# Mutating a helical minibinder against a YcnI family protein

The target is a YcnI family protein from Burkholderiales, or possibly one domain of it.

Target sequence: MNLTLTLSRRGALLPALRLAMLVAPPAAHVALAQPQAAAGSSYSAVLRLSHGCAGSATHTVAVQLPAGFRGAKPSPKAGWLLSVRRQVLAQPYDSHGRQVTEDVVEVVWTARSPEHFLADAWFDEFSVRGQLPLQAGPMWFKLQQRCEIGQLNWTEIPASGTATGHLLAPAVLLEVLPATAGGHPH

Starting binder sequence: PTEEERDEYRREVFRAHAPRYEELVEKLARGEDGPAARENLDDFMEEYERAYRRGYRERFGED

Computed backbone of the complex, before any changes:
Amino acid sequence: MNLTLTLSRRGALLPALRLAMLVAPPAAHVALAQPQAAAGSSYSAVLRLSHGCAGSATHTVAVQLPAGFRGAKPSPKAGWLLSVRRQVLAQPYDSHGRQVTEDVVEVVWTARSPEHFLADAWFDEFSVRGQLPLQAGPMWFKLQQRCEIGQLNWTEIPASGTATGHLLAPAVLLEVLPATAGGHPH
Amino acid sequence: PTEEERDEYRREVFRAHAPRYEELVEKLARGEDGPAARENLDDFMEEYERAYRRGYRERFGED
């Protein structure tokens, strides 16, 4: 009797292990290497991809830059084509004595051949540098990840706050912090 | 199918399509076809996905 119940309780231990497994190994979301930065600073957005799409390799990474991310300069990647989309600004701004009326709003890395695809088993980073706004607050990078089979759209933004743990494919959060006393950027 | 068999099939099918993929990316890189270049690559990947799934069913049965 007790041995049978003990075996059933060892089976109940399996449900406890199942609960732990349901929590422990989520597919890693796309994240920034540096998830916080000072307002007004020059910032390198290093976007980390940790898996493909249901096991298939990644061939295209397209990033939509948040409003206020200025003067974007993407980093080329060996074996990948780098392309950008520019857009006329509703609100031009001054940069080093020149009026800027157009800026990069999207960066796309496209693998040139299958030997350069980012395999599901590997980790890699995609980087774009830009100037952060003087206002503190959250900034959200939207990222489309296209694979041999299927795609993942990292575009979900919570209705309130910045918590993303309940979202399947959140956009990538950068927390822009108030600058140090005097407002001097780093 | 085993994970290894699936991966080998995936590599086999994409290898057969690699020349067309590379051609479309090079057109995109040269600015050939303007805005249509990205659409052409996307259309190819959709056609590839359909071909991949059809061949998968033929090789491994329904899945």

None of these binders has been made or assayed, so every structure and every effect on binding is a computed prediction.

## 1. Variant V25->Y

The mutation V25->Y, in the binder's first helix, lowers predicted affinity. V25 nestles against L81, T110 and R112 of the target. With tyrosine the binder adopts a different pose, in which Y25 lies against target A72, K73, P74 and V84 and hydrogen-bonds to the backbone of A72. The original site probably has too little room for an aromatic ring. The starting design is retained.

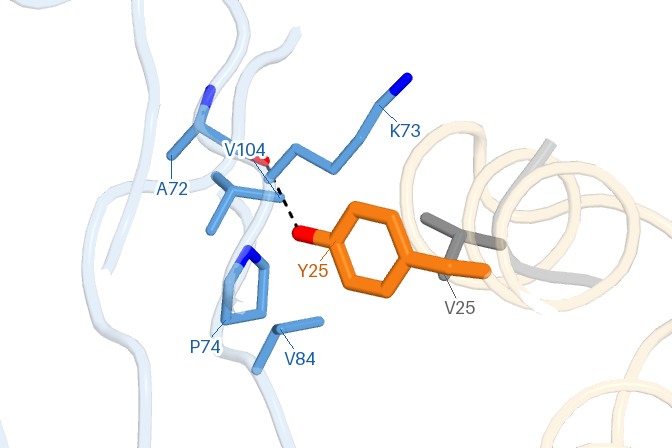
V25->Y near target A72, K73, P74 and V84, with the old binder laid onto the new pose; the old side chain is gray, the new one orange and the target's residues blue. Here and below, any dashes link polar atoms that lie close in one sampled model; the discussion ignores those that don't recur across predictions.

## 2. Variant L28->Y

With L28->Y, about a turn further along the same helix, the design ranks lower. Tyrosine preserves the leucine's contact with target L81 and adds a hydrogen bond to target S83, but binder V25 loses touch with target T110. The rigid ring may disturb the neighbouring fit by more than the new bond repays, and L28 stays.

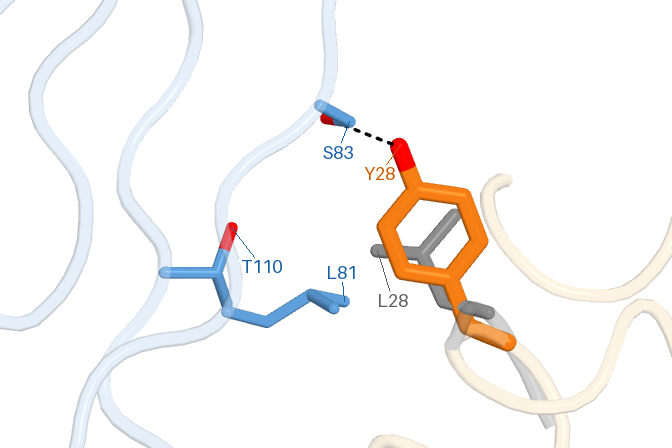
L28->Y with target L81, S83 and T110.

## 3. Variant F14->Q

Predicted affinity is far lower after F14->Q in the first helix. The phenylalanine rests against P114 and F117 of the target, a nonpolar patch well suited to a ring. With glutamine, the binder cannot be placed reliably, so there are no new contacts to interpret. A smaller, neutral amide plausibly gives up that packing without supplying enough in return. The mutation is dropped.

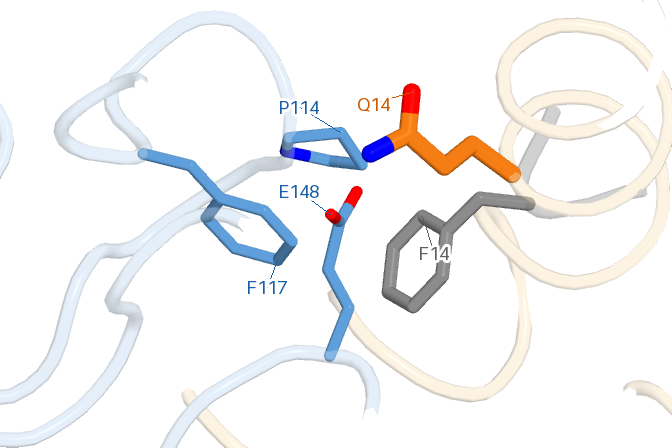
F14->Q with target P114, F117 and E148, the variant laid onto the earlier design's pose.

## 4. Variant L28->M

The L28->M variant ranks higher than the starting design. Methionine meets target L81 just as leucine does, while in the second helix binder R38 trades its hydrogen bond to target T110 for a salt bridge with target E106. A flexible, nonpolar chain may settle against L81 more easily than branched leucine or rigid tyrosine, although the contacts leave the source of the gain uncertain. This becomes the best design so far.

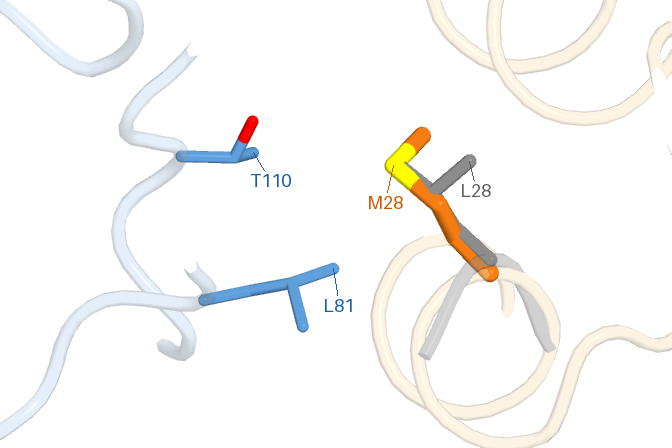
L28->M beside target L81 and T110.

## 5. Variant F14->R

Adding F14->R makes predicted affinity far higher. Arginine gives up the ring's contact with target F117 but still lies along P114, and it reaches target E148 to form a salt bridge, which binder R10 relinquishes. Binder Y48 gains a hydrogen bond to E148, and binder Y21 extends its contacts to target R112 and P114. In exchange, binder R10 and E22 leave target S56 and P114, respectively.

Arginine seems to suit a position between nonpolar and acidic surfaces, with a hydrocarbon stem for the proline and a positive tip for the glutamate. The design carrying M28 and R14 is now the best so far.

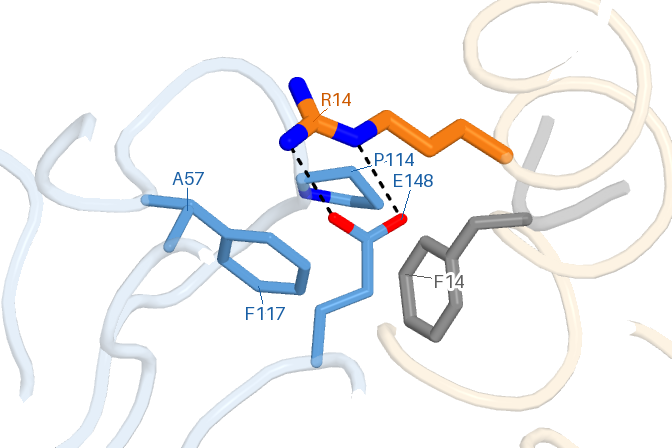
F14->R among target A57, P114, F117 and E148.

## 6. Variant E22->K

Reversing a charge in the first helix with E22->K leaves the rank essentially unchanged. Glutamate and lysine both lean against target S113, and neither forms a salt bridge with the target. This contact apparently depends little on the charge at the end of the side chain. E22 is kept.

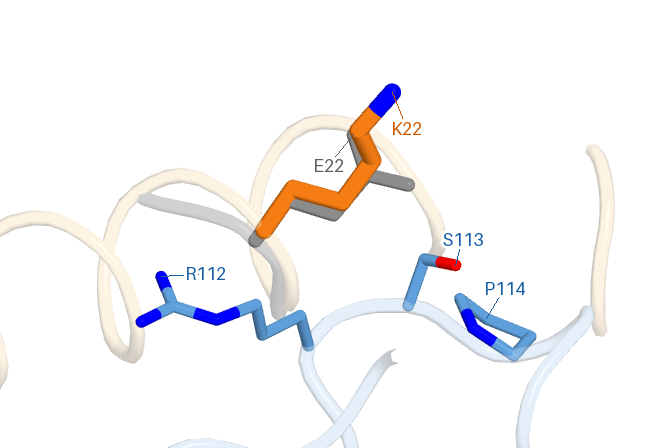
E22->K near target R112, S113 and P114.

## 7. Variant R14->N

R14->N ranks lower than the best design so far. Asparagine still touches target P114, but offers E148 a hydrogen bond in place of arginine's packing and salt bridge. Binder R10 resumes its bridge to E148, while binder M45 loses its contact with that residue and Y48 its hydrogen bond. Binder R38 also returns from target E106 to T110. The short amide appears to support the arrangement around E148 less well, so R14 remains.

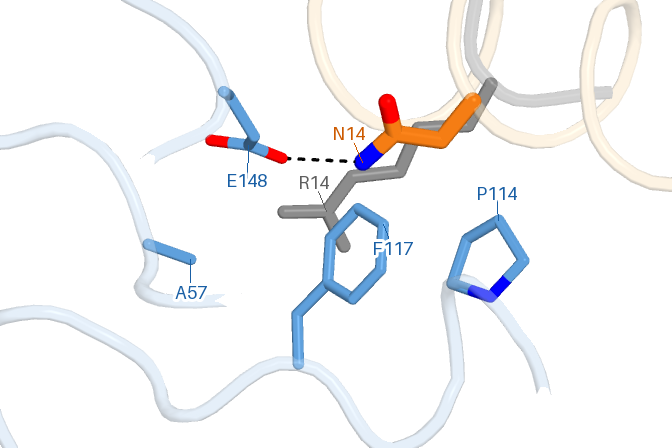
R14->N with target A57, P114, F117 and E148.

## 8. Variant E58->R

Predicted affinity holds about level with E58->R, near the end of the second helix. Neither glutamate nor arginine makes a lasting contact with the target, which is probably why the charge reversal matters so little. The mutation is not carried forward.

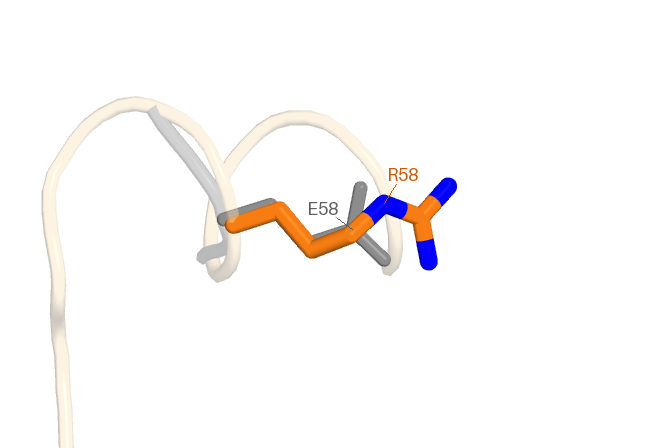
E58->R, with no target residue close enough to be drawn.

## 9. Variant V25->D

The design ranks far lower with V25->D. The valine's contacts with target L81, T110 and R112 give way to a complex too uncertain to describe. Aspartate is similar in size, but shielding its charge from water beside L81 would be costly, even with R112 nearby. Together with the tyrosine result, this suggests a site that needs a side chain both compact and nonpolar. V25 is retained.

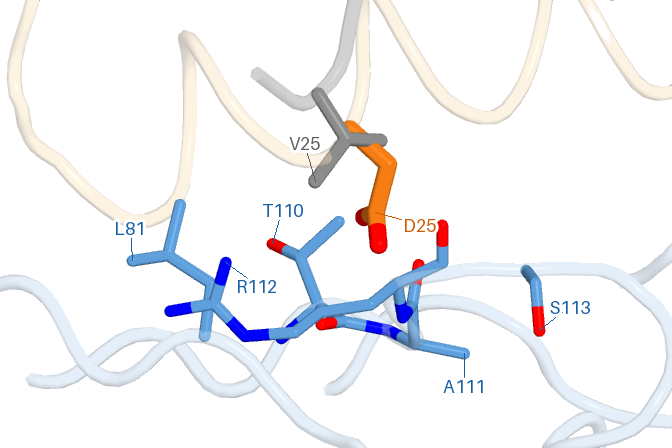
V25->D with target L81, T110, A111, R112 and S113, the variant laid onto the earlier design's pose.

## 10. Variant L41->Y

L41->Y, in the second helix, brings no clear change in predicted affinity. Leucine only grazes target T60 and T110, whereas tyrosine sits against H59 and T110 and hydrogen-bonds to H59 and T60. Binder R38 and R53 also pick up contacts with target T110 and I149, respectively. However, binder R10 and R14 lose their packing against target E148, and V25 parts from T110. Gains and losses may simply cancel, and L41 stays.

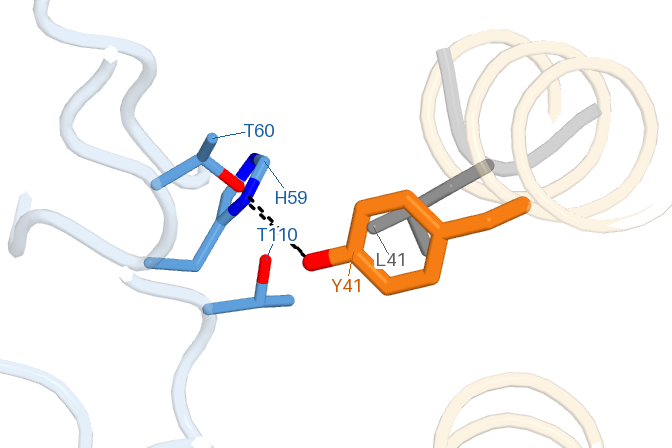
L41->Y facing target H59, T60 and T110.

## 11. Variant E49->D

Shortening an acidic side chain in the second helix, E49->D, gives about the same rank. Aspartate reproduces both the glutamate's contact with target I149 and its hydrogen bond to the backbone of G150, although binder R10 slips away from target E148. Either length seems able to serve this loop. The best design so far keeps E49.

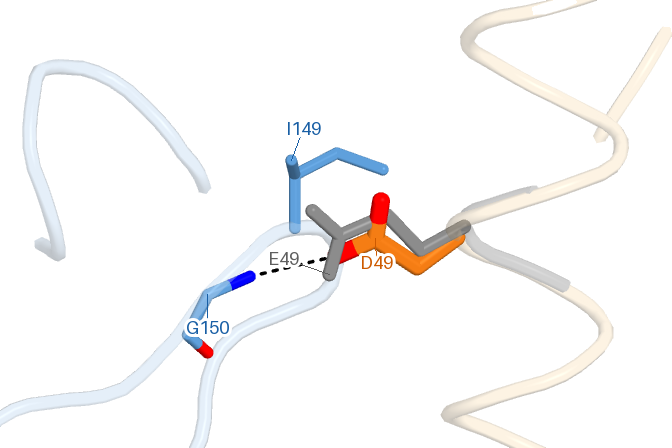
E49->D next to target I149 and G150.

## 12. Variant M45->V

Predicted affinity is lower for M45->V. From the second helix, methionine spans target H59 and E148, whereas valine reaches only H59. Elsewhere, binder R10 loses target E148, Y21 loses P114, and R38 exchanges its salt bridge with E106 for a hydrogen bond to T110, which binder M28 now also touches. The likely problem is reach, and valine's branching close to the backbone is also less favorable in a helix. M45 remains.

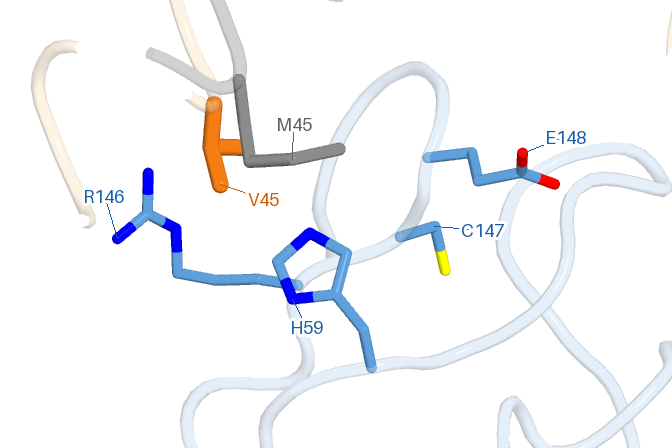
M45->V with target H59, R146, C147 and E148.

## 13. Variant A36->S

The A36->S variant ranks about level with the best design so far. This position in the second helix has no persistent contact with the target as either alanine or serine, so the added hydroxyl has no evident partner there. Alanine is kept.

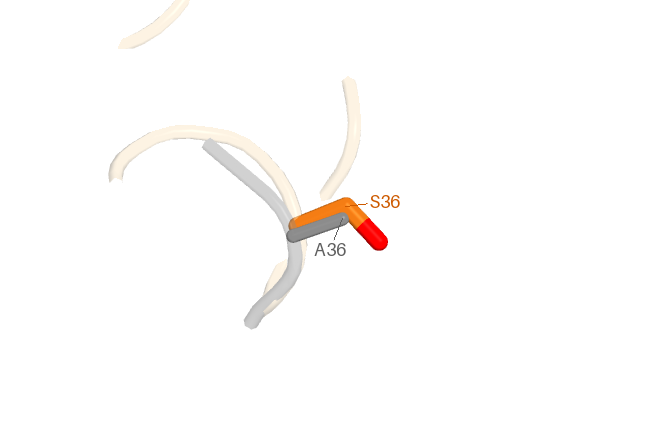
A36->S, with no target residue near enough to be shown.

## 14. Variant E49->F

Introducing E49->F lowers predicted affinity. Phenylalanine maintains the contact with target I149, but its ring cannot hydrogen-bond to the backbone of G150. Binder R10 also leaves target E148, though that happens with aspartate at no clear cost. Since both acids make the backbone bond, its loss is the likelier explanation, even though the neighbouring isoleucine might seem to invite a hydrophobic partner. E49 stays.

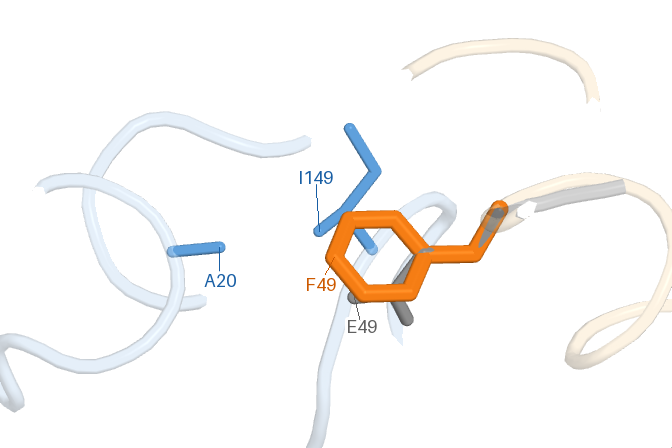
E49->F with target A20 and I149, the old binder laid onto the new pose.

## 15. Variant R14->W

With R14->W, the rank hardly moves. Tryptophan covers target P114 and E148 and recovers the contact with F117. It cannot form arginine's salt bridge, but binder R10 supplies one to E148. Meanwhile, binder Y48 disengages from E148 and Y21 from P114. The broad ring system may make up for these losses, which suggests that a positive charge at position 14 is not essential. R14 is retained.

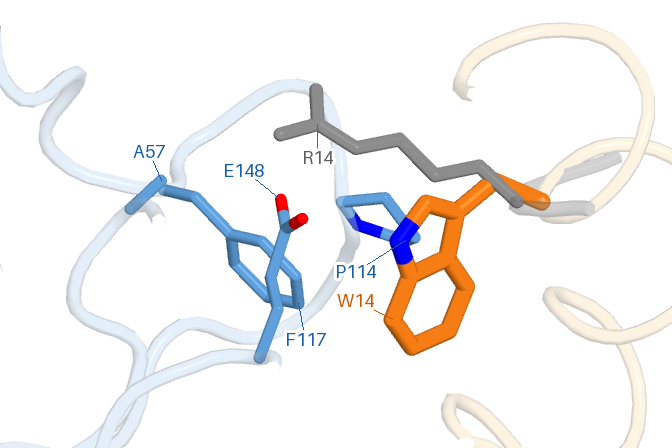
R14->W among target A57, P114, F117 and E148.

## 16. Variant Y21->M

Y21->M, in the first helix, leaves predicted affinity much as it is. Methionine retains contact with target A111, S113, P114 and F117, but lacks the tyrosine's contact with R112 and its hydrogen bond to the A111 backbone. Binder R53 gains target I149, while R10 and R14 stop packing against E148 and V25 against T110. Covering this surface seems to matter more than the hydroxyl's bond. With no clear gain, Y21 stays.

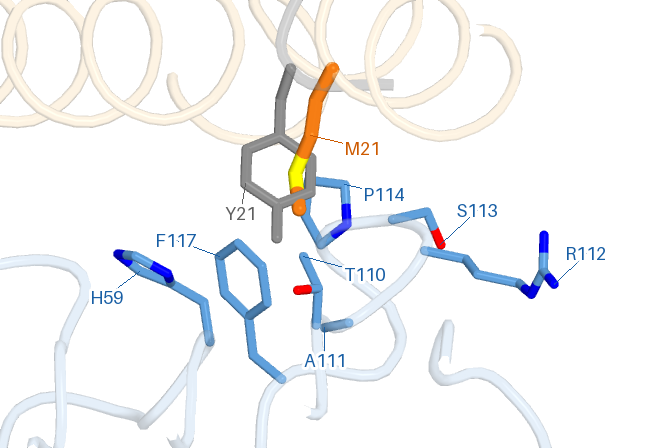
Y21->M with target H59, T110, A111, R112, S113, P114 and F117.

## 17. Variant R14->Y

The R14->Y variant ranks lower than the best design so far. Tyrosine lies against target P114, F117 and E148, with a hydrogen bond to E148 replacing the salt bridge. Unlike in the tryptophan variant, binder R10 provides no substitute bridge and instead loses contact with E148. Binder Y48 also leaves target I149, and E49 loses its bond to the G150 backbone. A looser hold on this loop may account for the drop, and the mutation is not adopted.

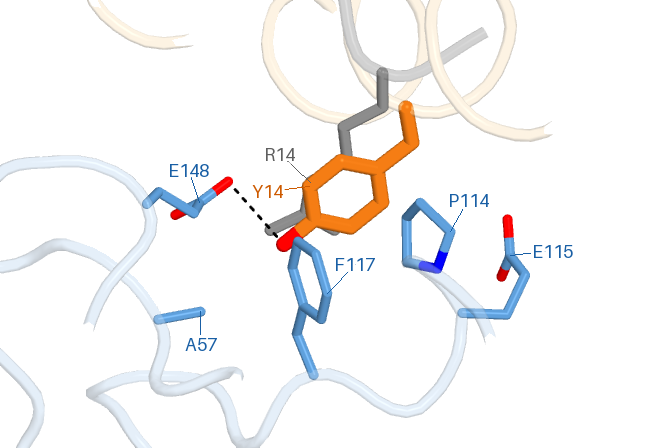
R14->Y with target A57, P114, E115, F117 and E148.

## What the predictions favor

The best design overall carries L28->M and F14->R. It ranks far higher than the starting design, and its interface is modelled with confidence.

Final binder sequence: PTEEERDEYRREVRRAHAPRYEELVEKMARGEDGPAARENLDDFMEEYERAYRRGYRERFGED

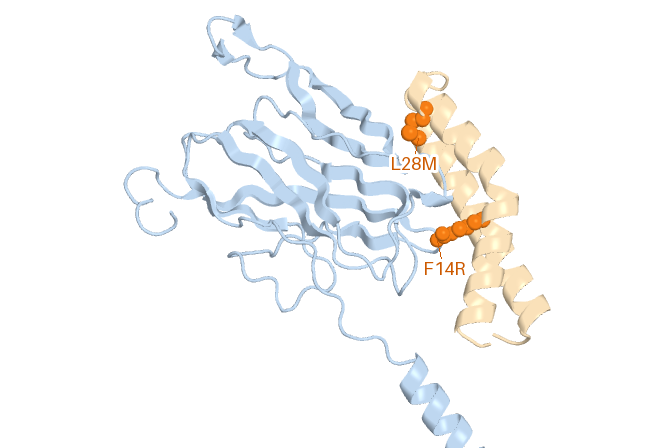
The whole final complex, with the target pale blue, the binder pale orange and the side chains that differ from the start as orange spheres.

On the binder's first helix, the predictions favor a large side chain at position 14 that spans target P114 and E148. Arginine and tryptophan do about equally well, while phenylalanine and tyrosine fall short, so size alone is insufficient. The amides asparagine and glutamine are best avoided. Position 21 covers the target surface around A111, P114 and F117 with either tyrosine or methionine. Beside target L81, position 25 favors compact, nonpolar valine over a ring or an acid, and position 28 favors flexible methionine over leucine or tyrosine.

On the second helix, the predictions favor the reach of methionine over valine at position 45, between target H59 and E148. Position 49 does better with an acid that can bond to the target's G150 backbone than with phenylalanine. Binder R38, Y48 and Y52 complete this side against target E106, E148 and I149, though they remain untested by mutation. The changes tried at binder positions 22, 36, 41 and 58 make little difference, and as the tyrosines at 28 and 41 show, an added hydrogen bond need not raise predicted affinity when other contacts give way.